Editing a minibinder against steroid delta-isomerase

The target is steroid delta-isomerase from Maribacter sp.

Target sequence: MGKTVIDQEQIAIGDKQFQQVAIYEVDGLINSMTFIKDMSINEDPEIPVQQQLEGYNTKDINAFLEPYAKNVKVYGANGELRTEGIENMRNGYDRFFSTTPNLHCEIKNRIVIGNIVIDEEFITVNGDSYTVIGIYEIENNKIAKVTFLH

Starting binder sequence: NRGLEVQIARFNFDKDGFLVIGELDARVNKKYIDENSEFVKEKAKEFGGTATVEPVEDDSDDEDEQKLLIKLTPESPESSPNIIALQYIIDL

Predicted complex (target, then binder):
Amino acid sequence: MGKTVIDQEQIAIGDKQFQQVAIYEVDGLINSMTFIKDMSINEDPEIPVQQQLEGYNTKDINAFLEPYAKNVKVYGANGELRTEGIENMRNGYDRFFSTTPNLHCEIKNRIVIGNIVIDEEFITVNGDSYTVIGIYEIENNKIAKVTFLH
Amino acid sequence: NRGLEVQIARFNFDKDGFLVIGELDARVNKKYIDENSEFVKEKAKEFGGTATVEPVEDDSDDEDEQKLLIKLTPESPESSPNIIALQYIIDL
Repeated sequence: MGKTVIDQEQIAIGDKQFQQVAIYEVDGLINSMTFIKDMSINEDPEIPVQQQLEGYNTKDINAFLEPYAKNVKVYGANGELRTEGIENMRNGYDRFFSTTPNLHCEIKNRIVIGNIVIDEEFITVNGDSYTVIGIYEIENNKIAKVTFLH
Repeated sequence: NRGLEVQIARFNFDKDGFLVIGELDARVNKKYIDENSEFVKEKAKEFGGTATVEPVEDDSDDEDEQKLLIKLTPESPESSPNIIALQYIIDL
């Protein structure tokens, strides 16, 4: 019964205008709210996200990890730290890739705001499919933080 | 205001609609870390909660900027800040 609603807003306060993304997870009531503000950056945050997507879809562990920061932090929907550090990511994904012959992630929708990429990921794992929202924060052309929402 | 910028704010609620935890990813000039920490803690008290402020290590080239993780926790479910108060905290 749960739903995720993503709303991209243009906000005007006085003579200032900026973009904001609001993400709501709803199951009868709102279970969580996430607000992301546009902050100016000098890098293209889609590049590292596309690189890891290509590595994921080819199950190439080295290509997958290349765009990640060494101290990357991966969070779940409730703010829990699921994984810290690229070597812990390697351990988990290396096993996952080697045991998952039919793996594919399709990006259904993407929002880019500042140094953040928000992907609606449709993932097929050995014939079963599910959707997650991935929020990727890019620093120094590397993925420094990921948050997954169901 | 005092150079504190919140880029991401996340709020989780229980089944009755009360706040469980708020988490703010913020940046601040290192000169003003203590002032902004006290401001956030005072604001959390006004809304019936507490705030913790922890520096987050990053690889940023900006030596004058500090990333902070601010966690907002109500003292009890009935003391949860309302949505308006939460939006005010975001707009610090």

All structures and outcomes here are computed rather than measured, so real binding may differ.

The first mutant is Q7H/F13L, with both edits in the binder's first strand. Gln7 pairs its backbone with target Lys37, rests against Met39 and Ile116, and hydrogen-bonds to Asn115. Phe13 pairs its backbone with target Asn31 and lies over Ile30, Asn31 and Met33. The predicted effect is strongly negative, and no reliable binding mode emerges. Either edit could be responsible, and the starting design remains the parent sequence.

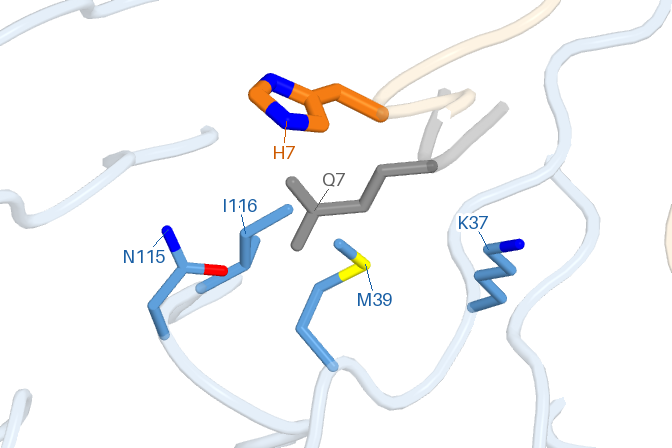
Q7H is shown with the old side chain in gray, the new one in orange, and target Lys37, Met39, Asn115 and Ile116 in blue. Throughout, dashed lines are the polar contacts of just the one model drawn; the description keeps to bonds found in a majority of the models.

F11G/F13M replaces Phe13 together with binder Phe11, which pairs its backbone with target Met33 and sets its ring against Phe35. This mutant is predicted to bind far worse and cannot be placed with confidence. Losing both rings probably costs hydrophobic contact, and glycine may also loosen the strand.

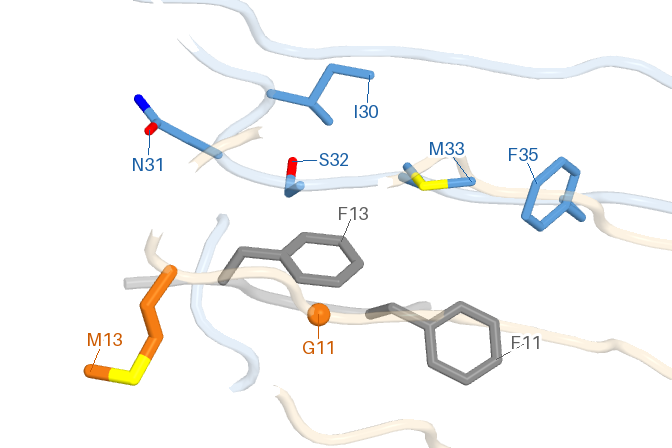
F11G/F13M is laid onto the parent pose beside target Ile30, Asn31, Met33 and Phe35.

In V6I/Q7R, the edits fall on Gln7 and its strand neighbor Val6, which only grazes target Lys37. The pair is expected to enhance affinity and becomes the parent sequence. Ile6 stays peripheral, while Arg7 keeps the contacts with target Lys37, Met39 and Asn115, leaves Ile116, and adds a hydrogen bond to the Lys37 backbone. Elsewhere, binder Asn12 gains a hydrogen bond to target Ser32, although salt bridges to target Lys145 and Glu139 and a hydrogen bond to Asn140 disappear. Arginine's long reach as a hydrogen-bond donor may explain the gain, but Ile6 could also contribute.

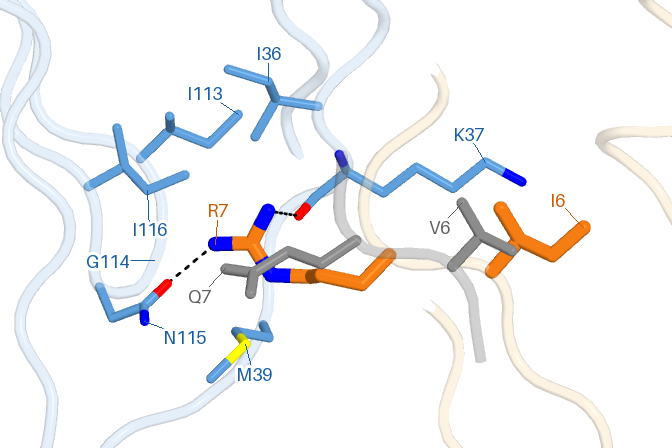
V6I/Q7R is shown with target Lys37, Met39, Asn115 and Ile116.

R7A/D16G changes that arginine and binder Asp16, a loop residue that brushes target Leu29. It is expected to reduce affinity sharply, and its placement is uncertain. Alanine cannot supply arginine's side-chain hydrogen bonds, though a more flexible loop might be costly too.

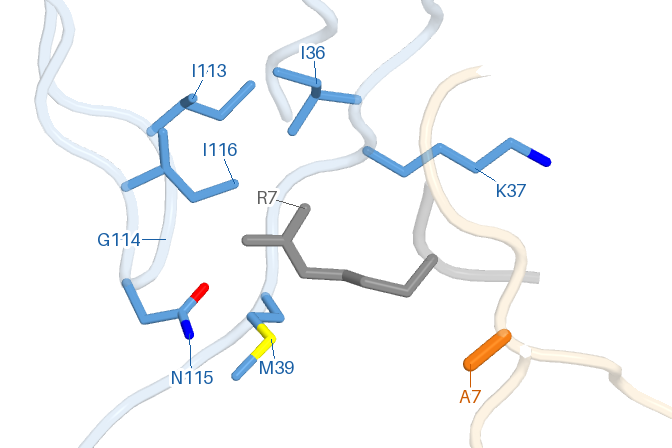
R7A is laid onto the parent pose near target Lys37, Met39 and Asn115.

F13L alone edits the residue that now lies against target Asn31 and Met33. It is predicted to be highly deleterious, with no dependable pose. Leucine is still hydrophobic, so this site seems to need the size or flat shape of the ring. The same edit may account for the first mutant's result.

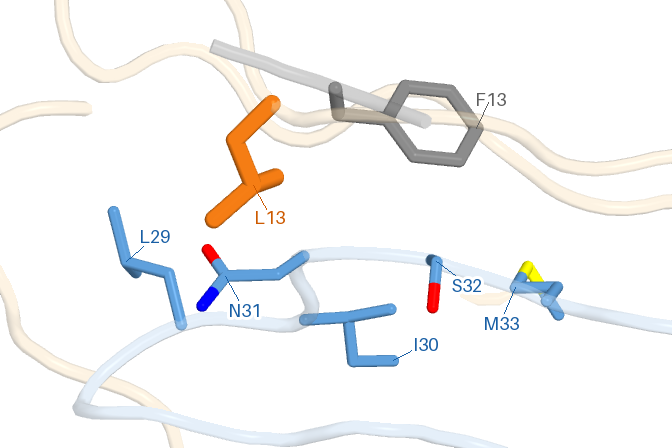
F13L is shown beside target Ile30, Asn31, Ser32 and Met33.

Near the binder's C terminus, D91W replaces a loop aspartate that forms a salt bridge with target Lys37. The edit is expected to hurt considerably, and the complex is left poorly defined. Tryptophan removes the complementary charge, and its bulk may be hard to accommodate.

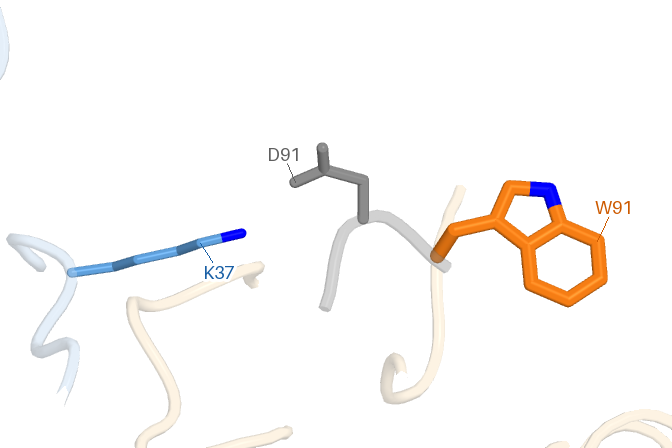
D91W is laid onto the parent pose next to target Lys37.

R7Q/F13L restores the original glutamine beside target Lys37 and Met39, and again replaces the ring over target Met33. The mutant is predicted to bind much worse, without a trustworthy pose. Because F13L does this by itself, the result says little about glutamine versus arginine.

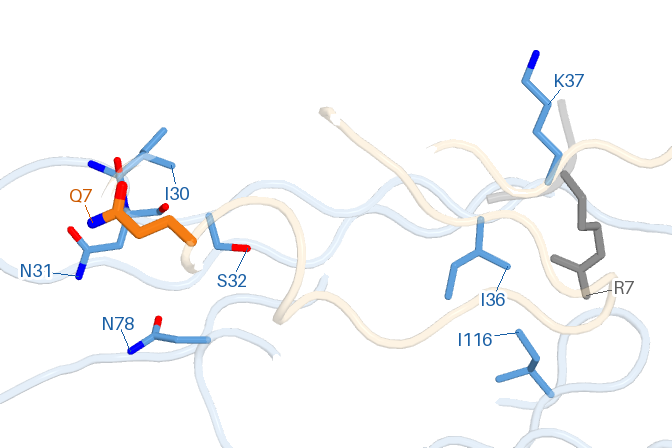
R7Q is laid onto the parent pose, with target residues including Ile36, Lys37 and Ile116.

F11Q puts an amide in place of the ring that meets target Phe35. Its predicted effect is strongly negative. The new contacts cannot be read reliably, but a polar, flexible side chain is probably a poor partner for an aromatic surface.

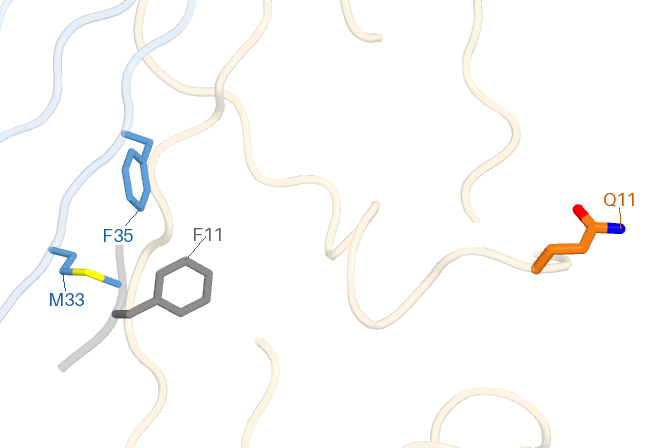
F11Q is laid onto the parent pose beside target Met33 and Phe35.

F11Q/D59A combines that edit with one at binder Asp59, a loop residue in faint contact with target Asn140. It is expected to reduce affinity greatly, again with no settled binding mode. F11Q is enough to explain this, and removing the loop charge does not rescue it.

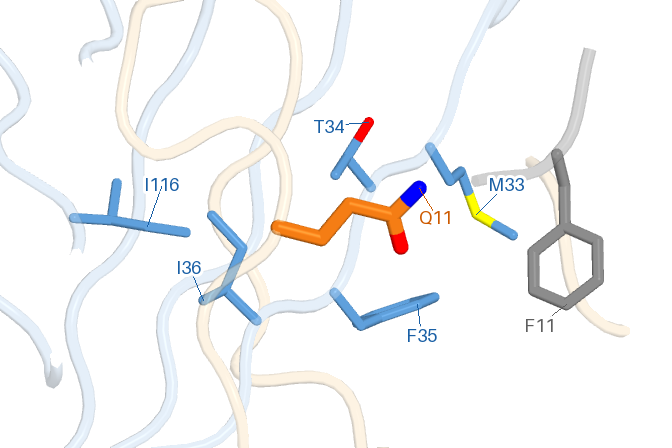
The F11Q edit of F11Q/D59A is laid onto the parent pose near target Met33, Thr34 and Phe35.

A9L/R10V alters the middle of the first strand, where Ala9 pairs its backbone with target Phe35 and Arg10 leans on target Thr34. The pair is predicted to be very deleterious and yields no credible complex. Leucine may crowd the paired strands, or valine may lack arginine's reach; this mutant cannot separate the two.

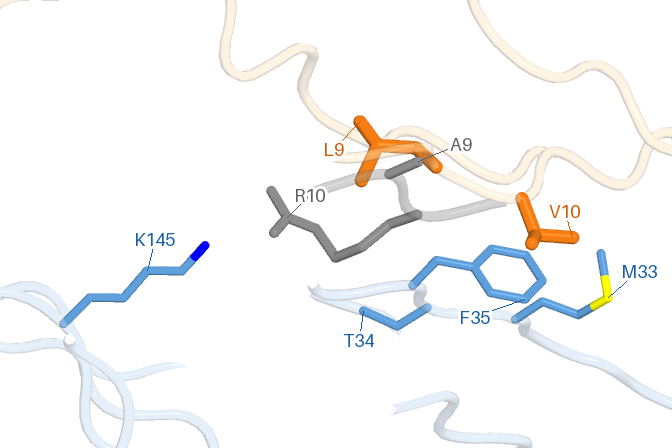
A9L/R10V is laid onto the parent pose with target Met33, Thr34, Phe35 and Lys145.

F11Y/S60A adds a hydroxyl to the ring facing target Phe35 and removes one from binder Ser60, a loop residue that skims target Asn140. These edits are expected to hurt badly, leaving the pose unresolved. Given the serine's marginal contact, a plausible cause is that the tyrosine hydroxyl fits poorly in nonpolar surroundings, though F11Y is not tested alone.

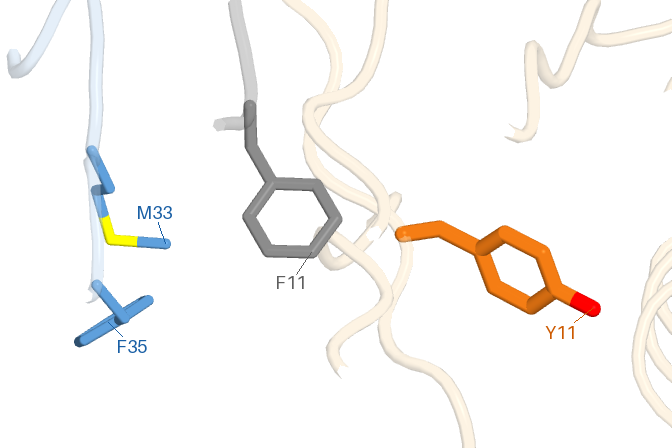
F11Y is laid onto the parent pose beside target Met33 and Phe35.

F18Y/V20T edits binder Phe18, in a loop, and Val20, in the second strand; neither touches the target consistently. The predicted effect is positive, and both edits join the parent sequence. The new residues also lack steady target contacts, but the binder's second helix now engages: Gln87 meets target Phe35 and hydrogen-bonds through its backbone to Lys37, while Tyr88 rests on target Ile13. Meanwhile, Arg7 loses its extra bond to the target Lys37 backbone and its bond to Asn115, and binder Asn12 releases target Ser32. The edits may act indirectly, by changing how the helix sits.

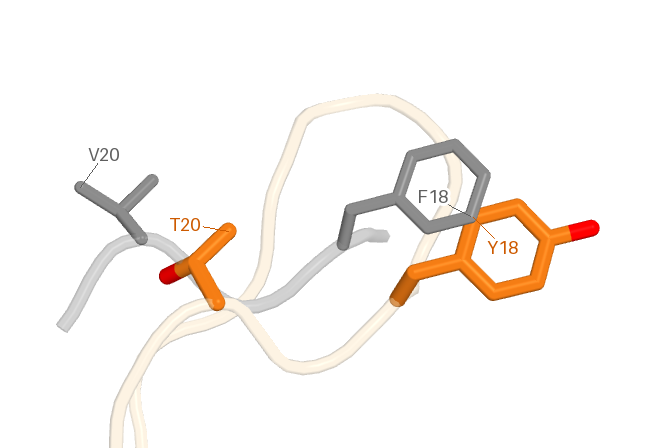
F18Y/V20T is shown, with no target residue close enough to draw.

R7T shortens the residue that still pairs with the target Lys37 backbone and lies against Met39. This mutant is predicted to bind far worse. Thr7 keeps both contacts, and binder Phe13 gains one with target Ser32, but target Lys37 loses its hydrogen bond with the binder's Gln87 backbone and its salt bridge with Asp91. The contacts at position 7 do not explain the drop, which may instead reflect a looser hold on Lys37.

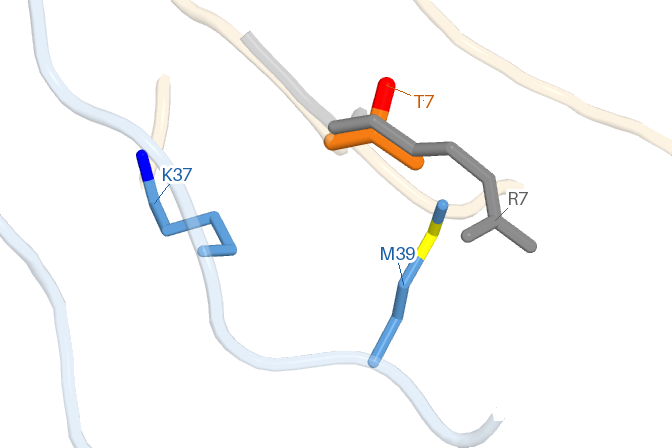
R7T is shown with target Lys37 and Met39.

F13N exchanges the ring covering target Ile30, Asn31 and Met33 for a small amide. It is expected to reduce affinity severely, and no clear pose is found. As with leucine, the likely problem is the loss of a broad aromatic face.

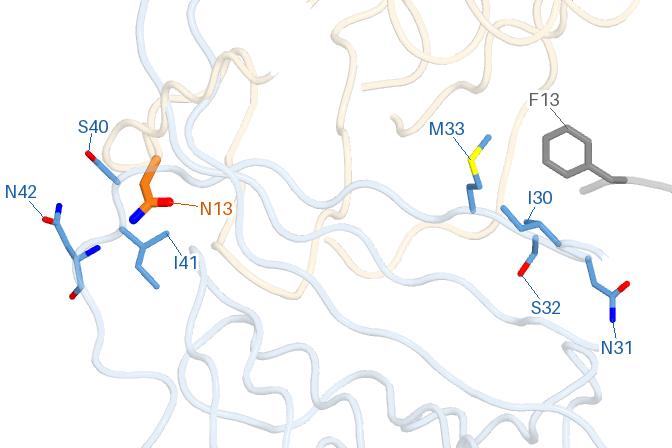
F13N is laid onto the parent pose, with target residues including Ile30, Asn31 and Met33.

N1S changes the binder's N-terminal residue, which has no lasting contact with the target. The edit is predicted to be beneficial and is kept. Ser1 makes no steady contact either, yet Arg7 regains its hydrogen bonds to target Asn115 and the Lys37 backbone, and Phe13 extends onto target Ser32. Target Lys37 loses its links to the binder's Gln87 backbone and Asp91, just as with R7T, so those losses alone are unlikely to explain that mutant's drop. How serine brings about the gain is unclear.

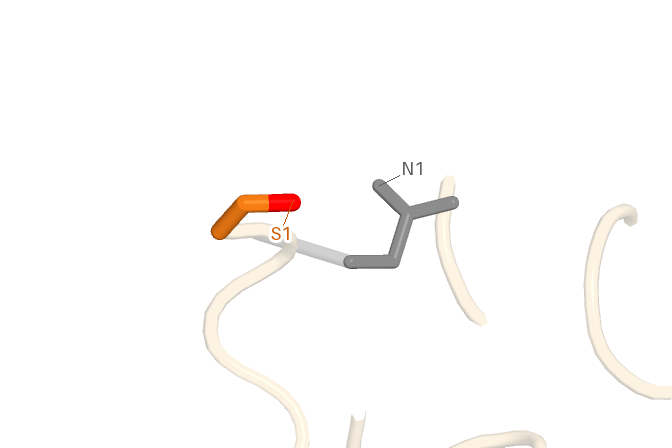
N1S is shown with the old binder laid onto the new pose and no target residue close enough to draw.

The best design overall is N1S/V6I/Q7R/F18Y/V20T, which is predicted to bind far better than the starting design.

Final binder sequence: SRGLEIRIARFNFDKDGYLTIGELDARVNKKYIDENSEFVKEKAKEFGGTATVEPVEDDSDDEDEQKLLIKLTPESPESSPNIIALQYIIDL

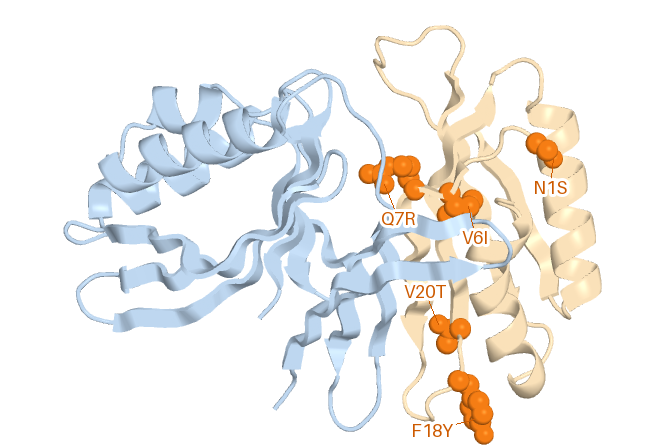
The final complex is shown with the target in pale blue, the binder in pale orange, and side chains that differ from the start as orange spheres.

The predictions favor a binder whose first strand pairs, through the backbones of positions 7, 9, 11 and 13, with target Lys37, Phe35, Met33 and Asn31. They prefer phenylalanine at 11, against target Phe35, and at 13, over target Ile30 through Met33. At 7 they favor arginine, long enough to lie along target Met39 while donating hydrogen bonds nearby. Small Ala9 and long Arg10 are best retained, although they are only tested together.

Around this strand, the favored model sets binder Gln87 against target Phe35 and Lys37, and binder Tyr88 against target Ile13, Phe18 and Gln20. Salt bridges join binder Lys67 to target Glu139 and binder Asp91 to target Lys16. The predictions argue against replacing either strand phenylalanine, even with another hydrophobic residue at 13, and against shortening Arg7 or putting a bulky aromatic at 91. They leave more room for modest edits away from the contact surface, as at binder positions 1, 18 and 20.